Reading the interface of a minibinder for an iron-containing alcohol dehydrogenase

The starting design is an 85-residue helical minibinder modelled against an iron-containing alcohol dehydrogenase from Desulfosarcina cetonica, possibly a single domain of that protein.

Target sequence: MAFSNASLGLDHALAHSLGGKLDVAHGLIHPVLLPSVMRFNLPSCVEKMANIGEIIIGRRLSGAEATAREGIARLEAFFADFNISTRLRDIVSDCDVLPKICEMALHDTCLVTNPREADVDAMLDICKACW

Starting design: SSYSSVFDILEEIEEEGPFSDLSVPDRTIVVVIAILGQFLDDDEVDELIEEILESKKDEDDNFEDFIEVLEEVVRRVREARKENQ

The binder's second helix lies along a largely hydrophobic target surface, running from Ile56 and Arg74 past Phe78 and Leu34 to His12 and His30. Its first helix meets target Lys48 and Ile52, and its third meets target Phe78 and Phe82. All structures and outcomes here come from computation, not experiment. Each variant is built on and compared with the working design, the best so far.

Binder Phe7 rests against target Lys48 and Ile52. Does F7Y reduce predicted binding?

Result: No, it holds, and the working design stays. Tyrosine keeps both contacts, reaches target Ala6 and hydrogen-bonds to target Ser7. The hydroxyl seems to fit without adding much.

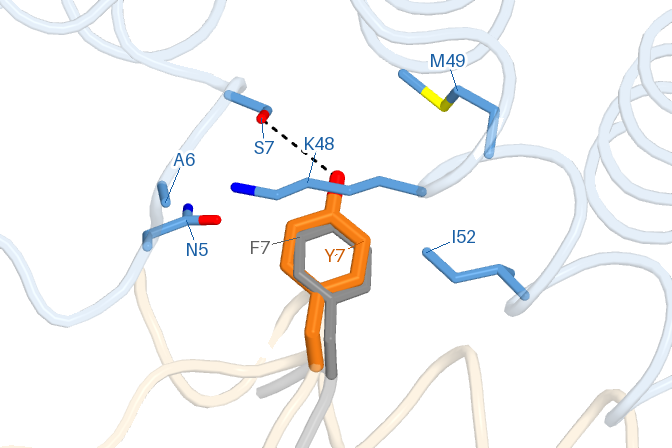
F7Y near target Ser7, Lys48 and Ile52, with the old side chain gray, the new one orange and target residues blue. Each close-up shows one of several predicted models, with close polar atoms joined by dashes; the text follows the consensus of the predictions, so the two can differ.

Binder Glu11 grazes target Asn51 and Ile55. Following E11R, how does predicted binding compare?

Result: It is comparable, and Glu11 stays. Arginine only brushes target Ile55, so this position probably lies too near the edge for charge to matter much.

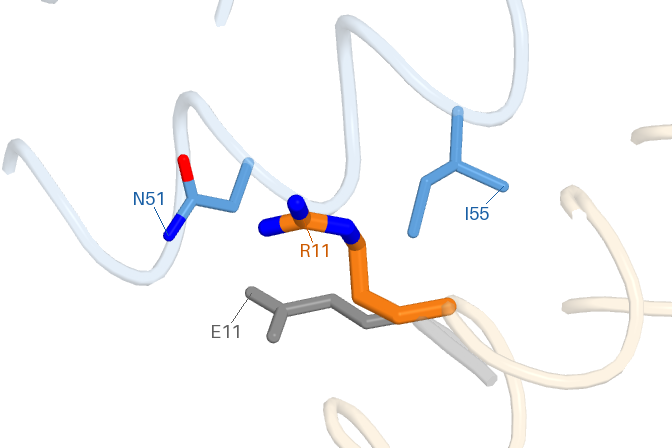
E11R beside target Asn51 and Ile55.

Binder Lys56, in a loop, leans on target Phe82. After K56Y, how well is the binder expected to bind?

Result: Far less well, so Lys56 stays. Tyrosine finds no lasting contact, and the binder adopts a different pose. A rigid ring may not fit where the flexible lysine chain lies.

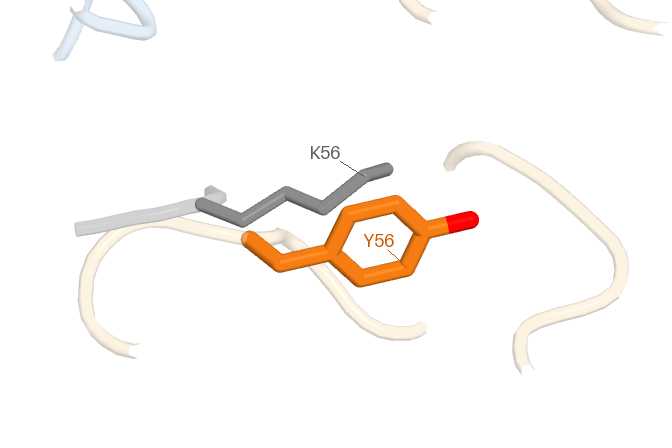
K56Y with the old binder laid onto the new pose, and no target residue near enough to draw.

Binder Phe7 contacts target Lys48 and Ile52, Arg27 contacts target Ile56, and Glu44 skims target His26 and Gly27. Is modelled complex formation favoured by F7I, R27E and E44K together?

Result: It is strongly disfavoured, and the variant is dropped. No reliable placement emerges, so contacts cannot show which substitution is responsible.

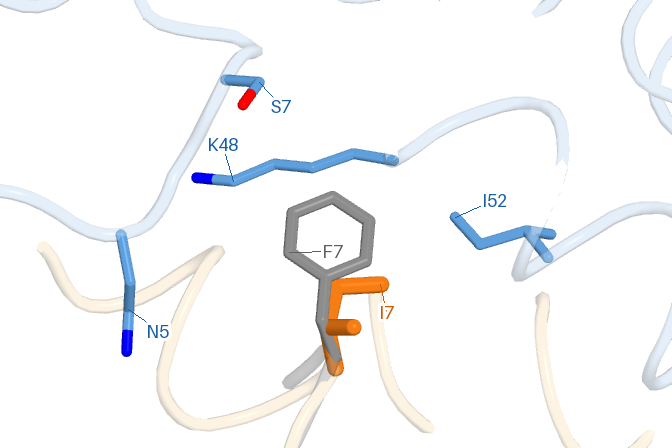
F7I laid onto the earlier pose, near target Ser7, Lys48 and Ile52.

Binder Val32, in the second helix, sits against target Phe78 and Phe79. Does V32S reduce predicted binding?

Result: No, it increases it, and this becomes the working design. Serine keeps only the contact with target Phe78. Binder Phe39 gains target Leu34 and binder Leu48 gains target Ile84, while binder Thr28 loses target Leu75 and Phe78. A smaller side chain may let the helix settle differently against the surface.

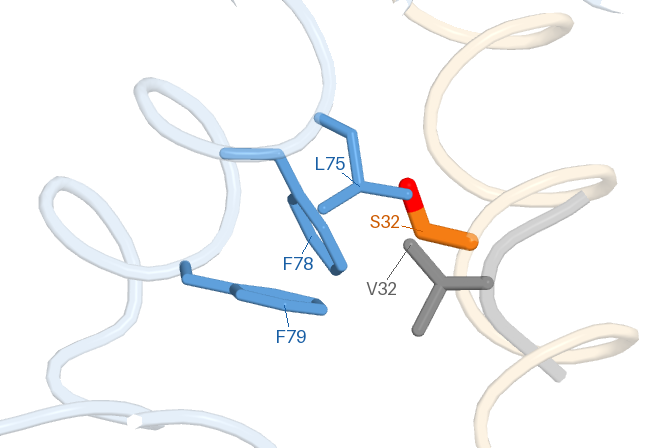
V32S beside target Leu75, Phe78 and Phe79.

Binder Phe7 meets target Lys48 and Ile52, Phe39 nestles among target Leu8, Asp11, His12, His30 and Leu34, and Glu44 grazes target Gly27. Following F7M, F39V and E44Q, how does predicted binding compare?

Result: It is worse, and none is kept. Methionine trades target Lys48 for other neighbours, glutamine changes little, and valine retains only the two target histidines. Valine may be too short for this pocket, though its effect is not isolated.

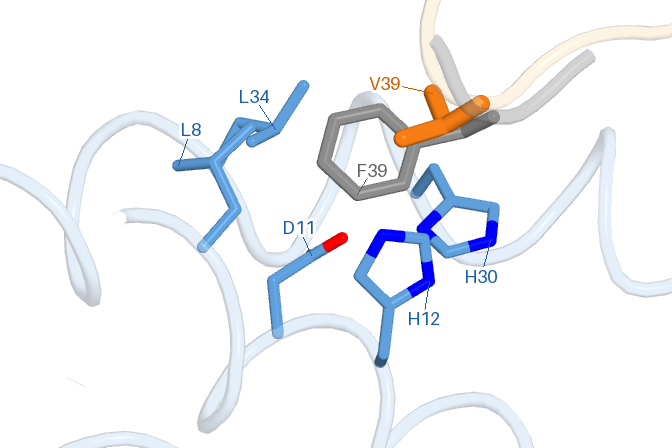
F39V among target Leu8, Asp11, His12, His30 and Leu34.

Binder Val24 contacts target Ile56, Ile57 and Arg74, Gln38 skims target Ser4, Asn5, Leu8 and His12, and Leu40 meets target Gly27. After V24E, Q38E and L40M, how well is the binder expected to bind?

Result: Far less well, and the variant is discarded. Binder Glu24 forms a salt bridge with target Arg74 but loses target Ile56, while the other two positions change little. The ion pair may not repay the cost of placing a charge beside isoleucines.

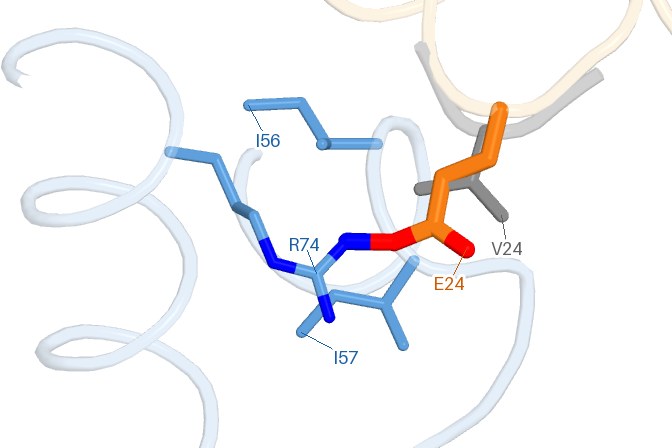
V24E beside target Ile56, Ile57 and Arg74.

Binder Leu10 brushes target Ile55, Phe19 rests on it, and Val24 contacts target Ile56, Ile57 and Arg74. Is modelled complex formation favoured by L10E, F19Y and V24R?

Result: It is strongly disfavoured, and all are rejected. There is no dependable pose to inspect. Each substitution adds polarity beside the target's isoleucines, a plausible shared cause.

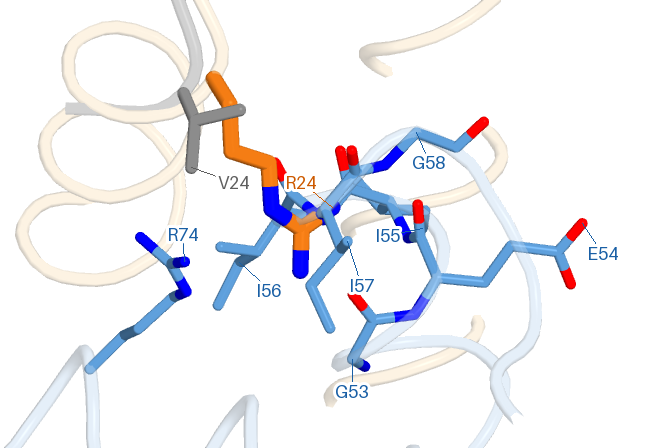
V24R laid onto the earlier pose, near target Ile55, Ile56, Ile57 and Arg74.

Binder Phe39 occupies the pocket around target His12 and His30, while Glu51 and Glu59 make no persistent contact. Do F39L, E51Y and E59R reduce predicted binding?

Result: No, they increase it, and all three enter the working design. Leucine keeps phenylalanine's contacts, tyrosine hydrogen-bonds to the backbone of target Phe82, and arginine stays clear of the target. Binder Ile52 also gains target Ile84. Better pocket fit or the new bond could contribute, but the credit cannot be divided.

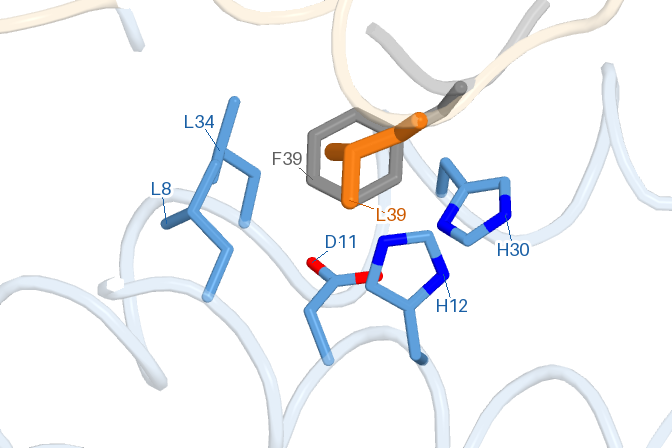
F39L among target Leu8, Asp11, His12, His30 and Leu34.

Binder Ser4 grazes target Asn5, Glu14 lies on target Ile55, and Leu40 meets target His30. Following S4D, E14R and L40M, how does predicted binding compare?

Result: It is comparable, so none is adopted. Aspartate forms a salt bridge with target Lys48, arginine stays on target Ile55, and methionine adds target Gly27. Binder Phe7 loses target Lys48 and binder Glu11 loses its bond to target Asn51, perhaps offsetting these gains.

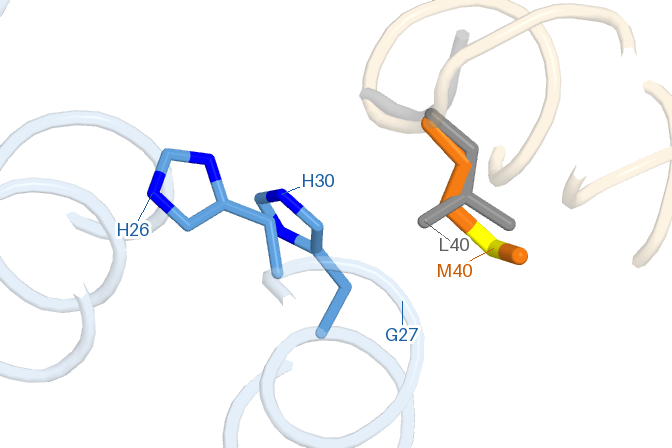
L40M beside target His26, Gly27 and His30.

Binder Glu14 lies on target Ile55. After E14R alone, how well is the binder expected to bind?

Result: About as well as before, and Glu14 stays. Arginine keeps that contact and forms a salt bridge with target Glu54, which may be too exposed to water to add much.

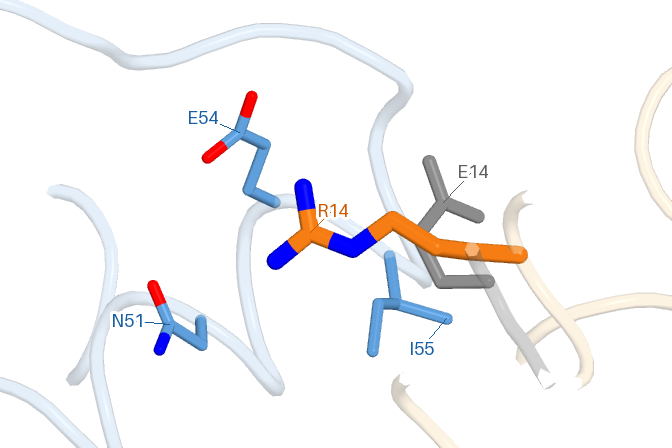
E14R beside target Asn51, Glu54 and Ile55.

Binder Val24 contacts target Ile56, Ile57 and Arg74. Is modelled complex formation favoured by V24A?

Result: It is disfavoured, so valine remains. Alanine scarcely reaches target Ile56 and Arg74, and binder Leu10, Glu11 and Glu14 lose contacts too. Valine's hydrophobic bulk apparently steadies this end of the interface.

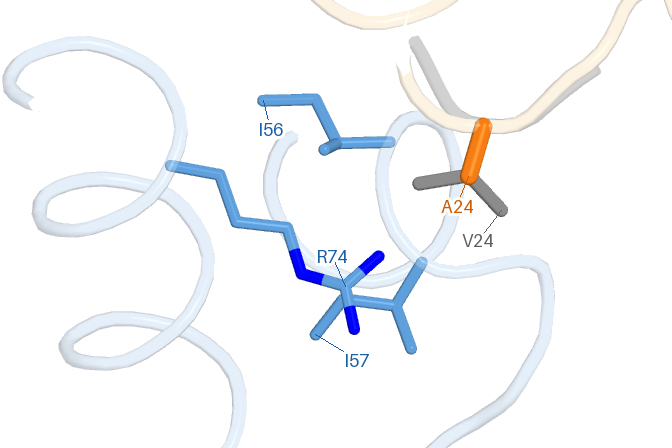
V24A beside target Ile56, Ile57 and Arg74.

Binder Ile35 contacts target Leu34, Leu40 meets target His30, and Ser55 meets target Phe82. Do I35L, L40M and S55Q reduce predicted binding?

Result: No, it holds, and the working design is unchanged. Each position keeps its partner, with leucine adding target Met38 and methionine target Gly27, although binder Leu39 loses target Leu34. These swaps seem mainly to redistribute the packing.

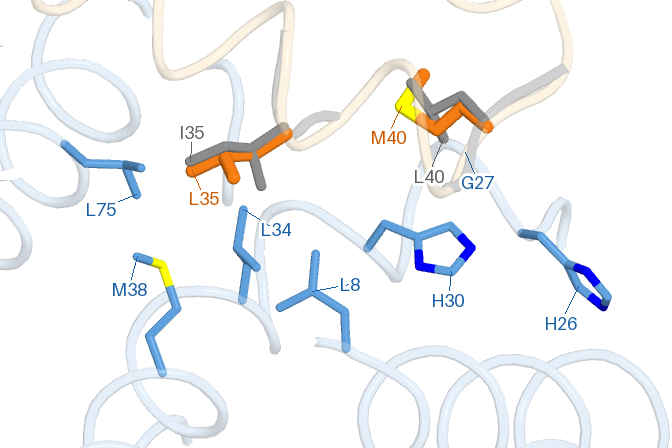
I35L and L40M near target Gly27, His30, Leu34 and Met38.

Binder Leu40, in a loop, touches target His30. Following L40M alone, how does predicted binding compare?

Result: It is comparable, and leucine stays. Methionine again spans target Gly27 and His30, suggesting that either nonpolar chain serves here.

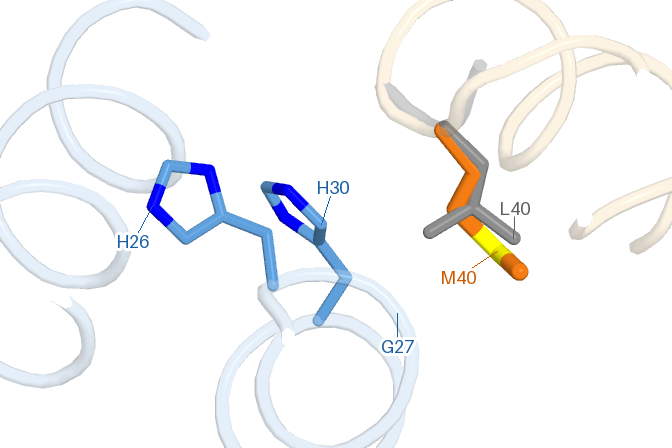
L40M beside target His26, Gly27 and His30.

Binder Ile29 contacts target Phe78 and Phe82, while Glu44 and Tyr51 hydrogen-bond to the backbone of target Gly27 and Phe82, respectively. After I29Y, E44S and Y51Q, how well is the binder expected to bind?

Result: Less well, and the variant is set aside. Binder Tyr29 keeps both rings and Gln51 still touches target Phe82, but both backbone bonds disappear. Their loss may explain the decline, as may crowding by the tyrosine.

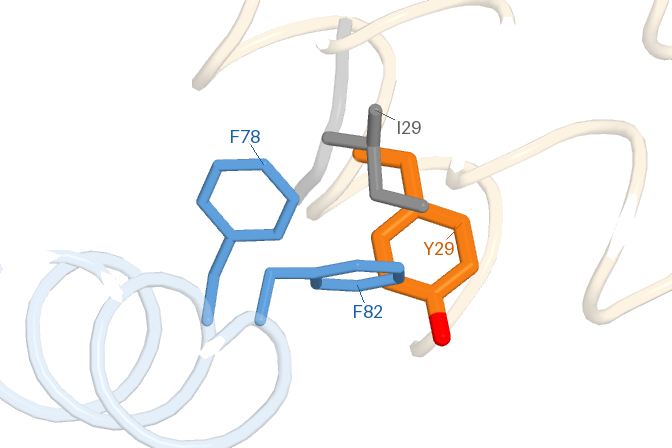
I29Y beside target Phe78 and Phe82.

Binder Phe7 contacts target Ser7, Lys48 and Ile52, Glu11 hydrogen-bonds to target Asn51, and Ile29 contacts target Phe78 and Phe82. Is modelled complex formation favoured by F7L, E11A and I29W?

Result: It is strongly disfavoured, and none is kept. Leucine trades target Ser7 for Asn51, alanine loses the bond, and tryptophan loses target Phe82. Binder Val24 also leaves target Ile56. Tryptophan may be too bulky, but the other substitutions could share the blame.

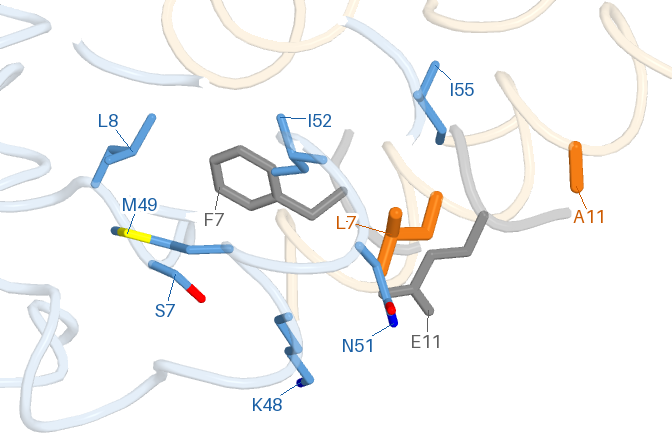
F7L and E11A near target Ser7, Lys48, Asn51 and Ile52.

The best design overall carries V32S, F39L, E51Y and E59R. It is predicted to bind far better than the start, with a confidently modelled interface.

Final design: SSYSSVFDILEEIEEEGPFSDLSVPDRTIVVSIAILGQLLDDDEVDELIEYILESKKDRDDNFEDFIEVLEEVVRRVREARKENQ

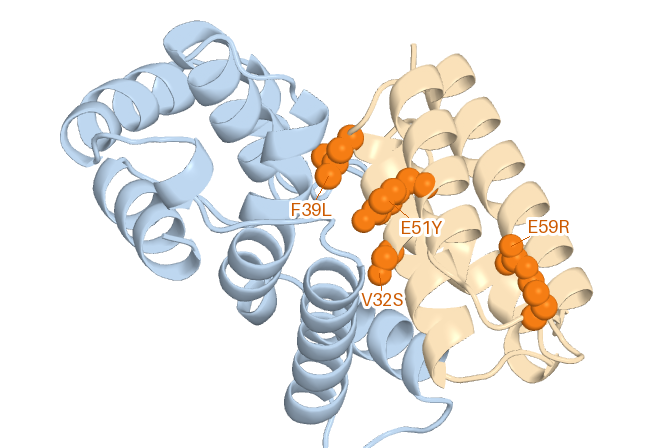
The final complex, with the target pale blue, the binder pale orange and side chains that differ from the start as orange spheres.

For this target, the predictions favour well-fitted packing along the binder's second helix: valine at 24 against target Ile56 and Ile57, isoleucine at 29 against target Phe78 and Phe82, a small serine at 32, and leucine at 39 by target His12 and His30. Around this core, they favour an aromatic ring at binder position 7, flexible Lys56, and Glu44 and Tyr51 reaching the target backbone. Only the preferences at 24, 32 and 56 rest on single substitutions that changed the outcome.

Binder positions 11 and 14 tolerate a charge reversal and 40 accepts methionine, but extra peripheral salt bridges bring no predicted gain. The predictions argue against shrinking binder Val24 or putting tyrosine at 56 and, less certainly, against charge at 24, large rings at 29 or valine at 39.